# A nanobody against the sulfur relay protein TusD

The surface this nanobody covers is formed mainly by two helices and their adjoining loops, where acidic side chains lie among small nonpolar patches and exposed backbone. It belongs to bacterial TusD, a DsrE family component of the TusBCD sulfur relay complex.

Target sequence: MKILVHLTHGPSAPTQADRAFLIAKTAIEEGHQVSMFLAGAAVELMRDENLNQTLGIGETAITLRDSVNSIIEGGGKIVLSKVSCGARGIEEAELEGKKVELGMPNALVKMTVENDRVITYG

Starting nanobody: EVQLLESGGGEVQPGGSLRLSCAASGFTLSSRSSSWYRQAPGKQREWVSVITPRGGTNYAESVKGRFTISRDNAKNTLYLQMSSLRAEDTAVYYCTSFNMPRGRSEDRTSYWGQGTLVTVKP

A model of the two together, with the target as the first chain:
């Protein structure tokens, strides 16, 4: 199936962010096509300082970068809200090489319609 | 010591078929996720398909219904059956092997093959 994971929690809610990426990885492992849409504070997760952090509690030497890389390697698509990035001063140069896309609000609506299920961590 | 070796590329007419193989040595292929990527001249490398340890499969929209990923665990070999080939499928095809890490004990290394060229002639 096609699954959209919508995340609005940023670095100040690391457990919710960690679970969004965990569910995306789990869905890929079960043979689903996965897209993520990051909006609000969640776009800050793609800054290098946050990518280098370990999310979650108790399990881990795994960084957010490792989760993002594995999702992309498994064919996952990650879209950041361009409006949210603009409001937070995240420039396109800062996202270079991270294999993420930028999207306007119409992208979230389109992704919602095109996917079979939506899971929101908001 | 770890090696992924692609074979089966070549020239083919539009609408034709090819089967790519990727022989793995130095590790058990079925214990990891495996993807096919391709890179056309002058373009960025793009994801094509994935198969997971549990046997889940997924495909890029551009190849869905035309390409089939499979794995022969006894031969430690990954396959990509390509059919209904088009000029835009011309690319160097790479197999990769990676994990979806969830804890510190998992190997995070992504292994890549050298690539095999597929040319779809006009």

All structures and binding outcomes here are computed predictions, not measurements. Residues are numbered sequentially along each chain, not by an antibody scheme. Each variant is made from and compared with the baseline, the best design up to that point.

## M100K

Would you expect M100K, in CDR3, to loosen this binder's hold on the target? Yes, the predicted hold is far looser.

The binder's M100 rests against target K25, I28, E29 and S70, spanning both helices. Lysine plausibly suffers from bringing a charge into a partly buried spot near K25, but the variant cannot be placed reliably, so its contacts are unknown. Methionine stays.

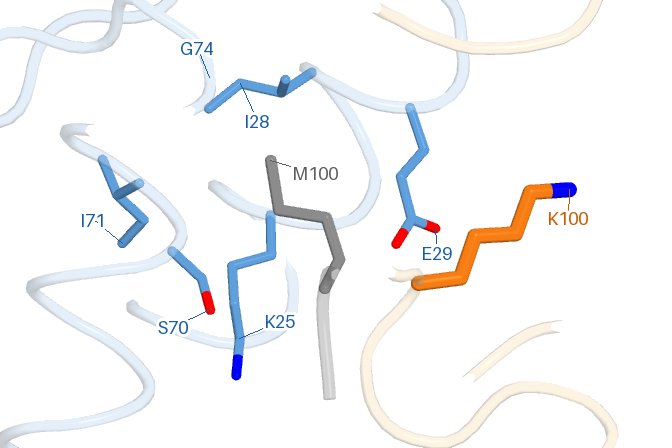
M100K, with the old side chain in gray, the new one in orange, and target residues including K25, I28, E29 and S70 in blue. In every panel, a dashed line is a polar contact in that particular model; the text follows the consensus of the predictions, so the two can differ.

## M100Y

What happens to binding if we go with M100Y instead? It is predicted to get much weaker.

Again, no trustworthy arrangement of the complex emerges. A rigid ring may be too bulky for the space beside target I28 and S70, where flexible methionine can bend to fit. The starting design remains the baseline.

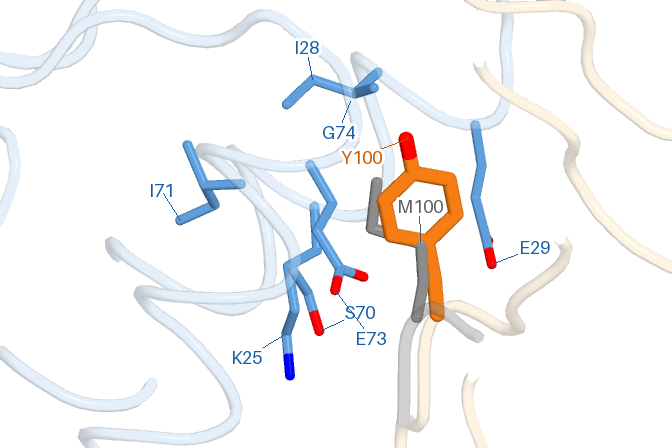
M100Y among target K25, I28, E29, S70 and E73.

## R108Y

Does R108Y, in CDR3, leave binding unchanged? No, predicted binding goes up.

Arginine forms a salt bridge with target D66 and a hydrogen bond to the backbone of A61. Tyrosine gives these up to lie along target D66, N69 and S70 and hydrogen-bond to E73, which also gains a bond from the binder's T96. A broad ring with a polar tip seems to suit this helix face. R108Y joins the baseline.

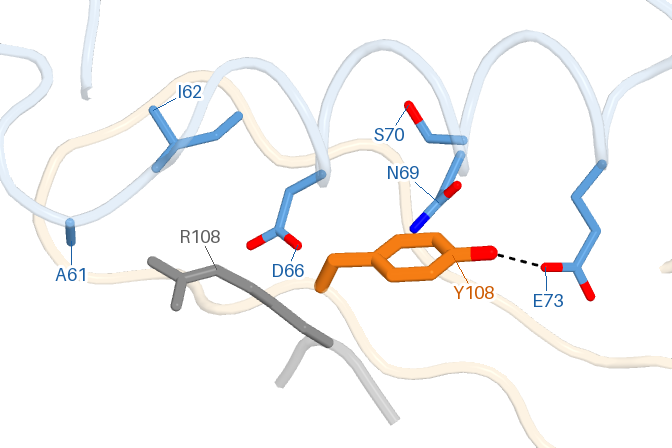
R108Y beside target A61, D66, N69, S70 and E73.

## Y108H

Would you expect Y108H, at the same position, to loosen the hold? Yes, the modeled hold loosens.

Histidine touches target I62 and hydrogen-bonds to D66, but tyrosine's contacts with N69, S70 and E73 disappear, as does the bond from binder T96 to E73. The smaller ring probably cannot reach as far along the helix. Tyrosine is kept.

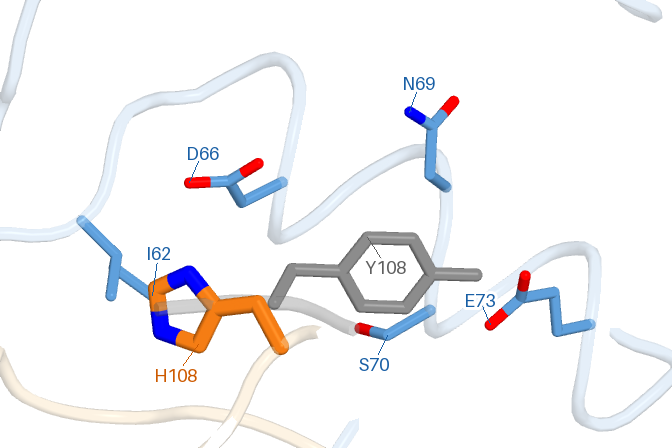
Y108H with target I62, D66, N69, S70 and E73.

## F98N

What happens to binding with F98N, near the start of CDR3? The prediction is that it weakens sharply.

Phenylalanine covers target E73 and G74, where glycine's lack of a side chain lets a flat ring approach the helix closely. Small, polar asparagine presumably cannot supply that cover, although the variant's placement is too uncertain to show what it does. F98 stays.

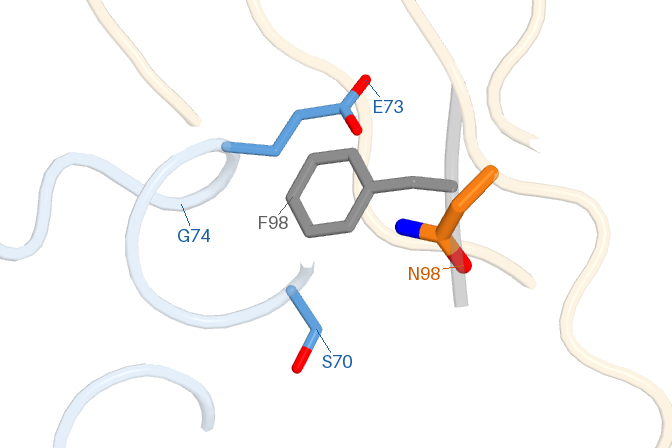
F98N, laid onto the earlier design's pose, near target S70, E73 and G74.

## T57S

Does T57S, in CDR2, leave binding unchanged? Yes, predicted binding is essentially the same.

Threonine and serine both only graze target G31, so the methyl group that distinguishes them probably has little to do at the interface. The baseline keeps T57.

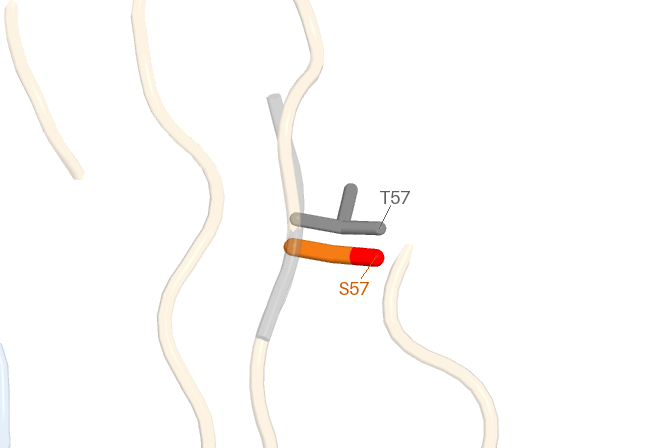
T57S, with no target residue close enough to be drawn.

## R102P

Would you expect R102P, in CDR3, to loosen the binder's grip? Yes, it is predicted to loosen.

Arginine lies against target L22 and T26, hydrogen-bonds to T26 and forms a salt bridge with E29. Proline makes no lasting contact with the target. The cost could come from those lost interactions or from proline's ring restricting the loop's backbone, and this variant alone cannot separate the two. R102 stays.

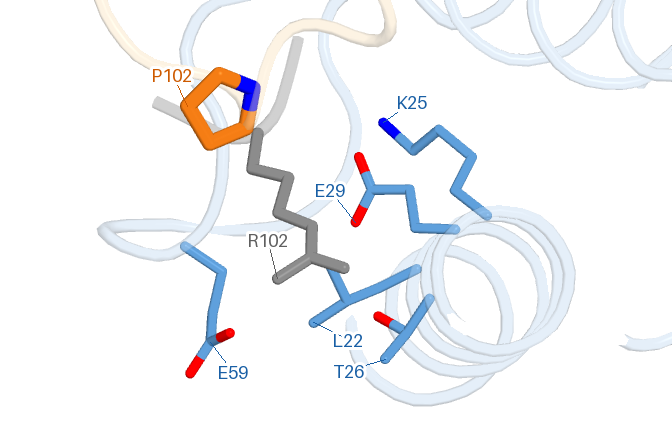
R102P with target L22, K25, T26, E29 and E59.

## R102G

What happens to binding if we go with R102G? Very little; the prediction is roughly unchanged.

Glycine also loses arginine's contacts and merely brushes target E59, T60 and I62, but the binder's R104 now settles against target T54 and A61. This suggests that a flexible loop can compensate, and that proline's difficulty lies more in its rigidity. The substitution is not carried forward.

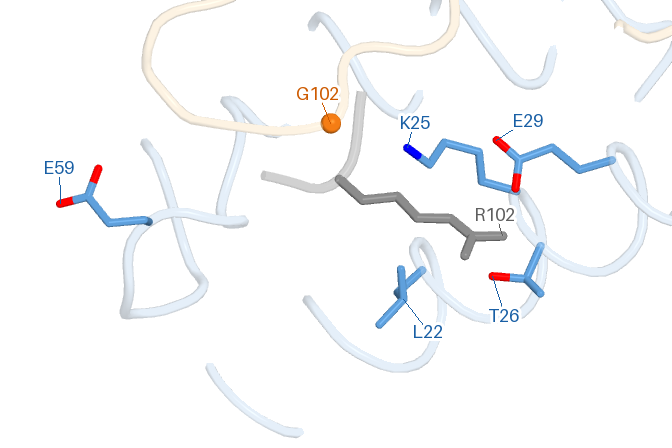
R102G with target L22, K25, T26, E29 and E59.

## S105G

Does S105G, in CDR3, leave binding unchanged? No, computed binding goes up.

Serine only skims target A61, and glycine has no persistent contact, so local contacts do not explain the gain. Elsewhere, the binder's R54 acquires a salt bridge with target E30. Glycine may allow a backbone shape that seats the whole nanobody better. S105G joins R108Y in the baseline.

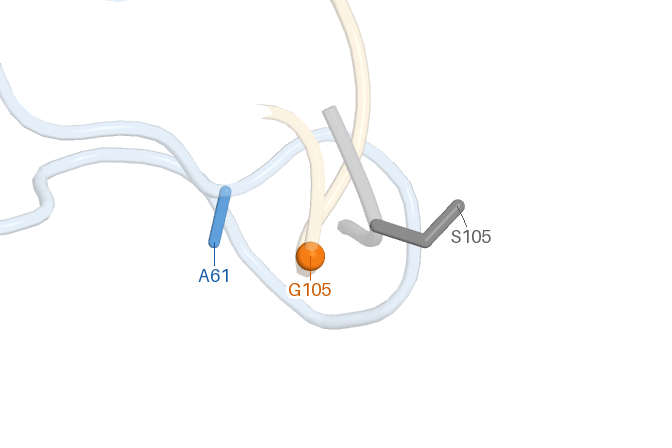
S105G near target A61.

## V50Q

Would you expect V50Q, in CDR2, to loosen the hold? Yes, the predicted hold weakens.

Both side chains sit against target G74, and the variant even gains a hydrogen bond from binder Y37 to the backbone of target E73. The contacts therefore leave the loss unexplained. One possibility is that a longer, polar side chain is costly to bury where compact valine fits. V50 stays.

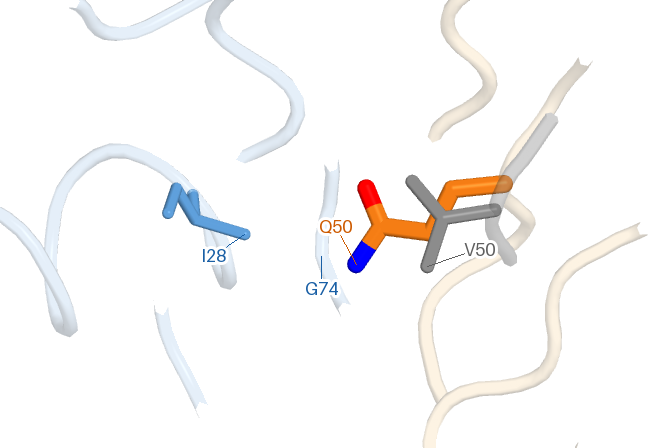
V50Q beside target I28 and G74.

## T52I

What happens to binding with T52I, also in CDR2? It gets weaker in the model.

Threonine leans on target E29 and hydrogen-bonds to its backbone. Isoleucine keeps the touch but has no hydroxyl for the bond, which is the likely cost. An unfavorable approach between binder D107 and target D66 also disappears, apparently without making up the difference. T52 is retained.

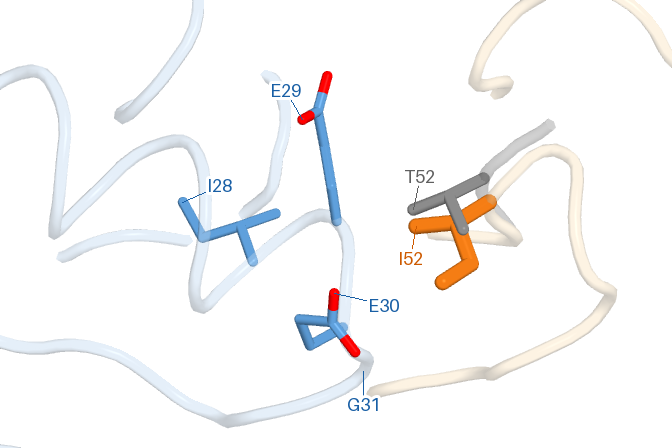
T52I with target I28, E29, E30 and G31.

## M100Q

Does M100Q, in CDR3, leave binding unchanged? No, predicted binding goes down.

In this baseline, methionine contacts target I28, E29 and S70, whereas glutamine keeps only E29. Since the two are similar in length, polarity is the likely problem. Together with lysine and tyrosine, this points to a site that prefers a slender, nonpolar side chain. M100 stays.

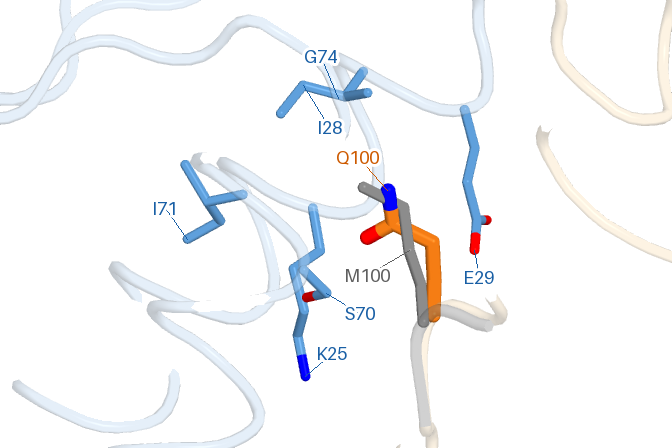
M100Q among target K25, I28, E29 and S70.

## R102L

Would you expect R102L, in CDR3, to loosen the hold? No, the modeled hold is about the same.

Leucine trades arginine's hydrogen bond to target T26 and salt bridge with E29 for contact with K25. The bridge from binder R54 to target E30 is lost too. Such charge pairs may be worth little where water competes for them, or the new contact may offset their loss. The baseline keeps R102.

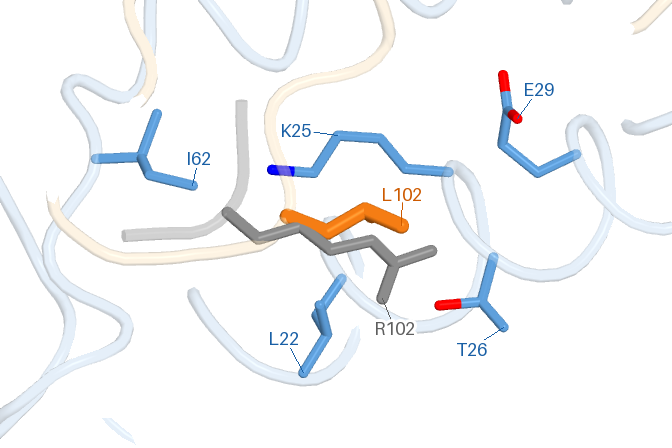
R102L with target L22, K25, T26, E29 and I62.

## E106T

What happens to binding if we go with E106T, in CDR3? Nothing much; predicted binding stays roughly level.

Either residue makes only glancing contact with target I62, so neither the charge nor the shape appears to matter much in this exchange. E106 remains.

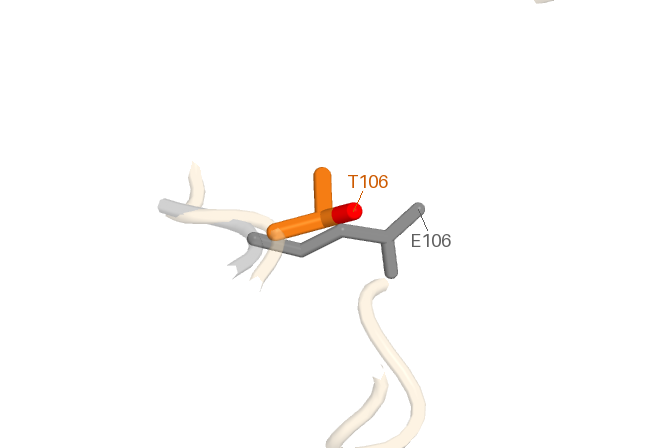
E106T, with no target residue near enough to be drawn.

## D107R

Does D107R, in CDR3, leave binding unchanged? No, binding is predicted to go up.

Aspartate holds a negative charge close to the target's equally negative D66. Arginine forms a salt bridge with that same residue, so the gain probably comes from turning repulsion into attraction. D107R is carried forward.

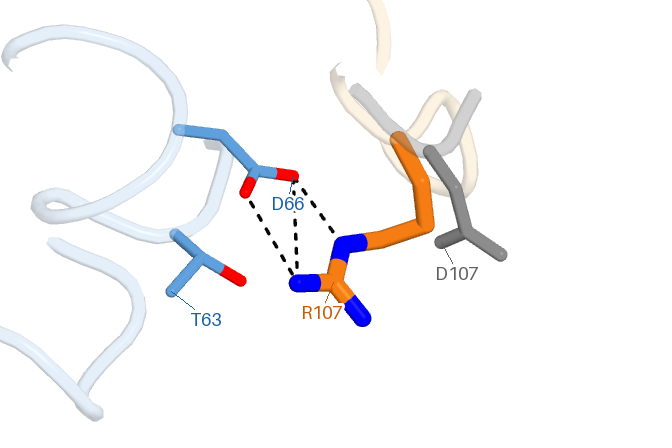
D107R beside target T63 and D66.

## The resulting design

The best design of the series combines S105G, D107R and R108Y. It is predicted to bind far better than the starting nanobody, and its interface is modeled with confidence.

Final sequence: EVQLLESGGGEVQPGGSLRLSCAASGFTLSSRSSSWYRQAPGKQREWVSVITPRGGTNYAESVKGRFTISRDNAKNTLYLQMSSLRAEDTAVYYCTSFNMPRGRGERYTSYWGQGTLVTVKP

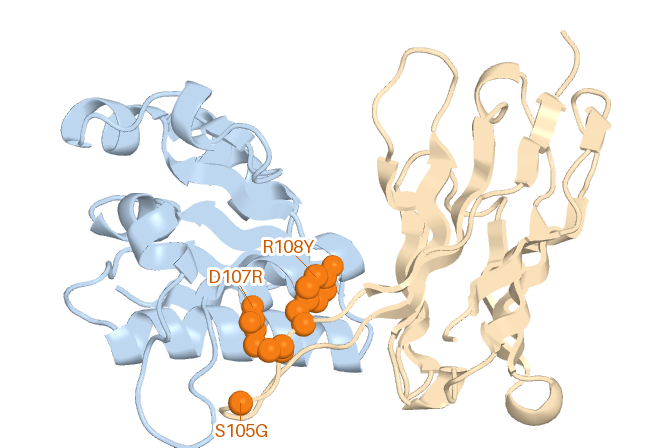
The whole final complex, with the target in pale blue, the binder in pale orange, and S105G, D107R and R108Y as orange spheres.

## What this target wants from a binder

The predictions favor a closely fitted nonpolar center. In the binder, that means an aromatic F98 over target S70, E73 and G74, a flexible M100 against I28, E29 and S70, and a compact V50 beside G74.

Around this center, they favor well-placed polar groups: a hydroxyl at binder position 52 for the backbone of target E29, a tyrosine at 108 that reaches along the helix to target E73, and a positive charge at 107 facing target D66. Glycine is favored at binder position 105, perhaps for loop shape. The binder's S35, Y37, W47, N58 and S110 also contact the target, though no variant tests them.

Binder positions 57 and 106 tolerate the substitutions tried, and 102 accepts glycine or leucine despite arginine's salt bridge. The predictions argue against polar replacements in the nonpolar center, a charge or bulky ring at 100, isoleucine at 52, proline at 102, histidine at 108, and an acidic side chain next to target D66.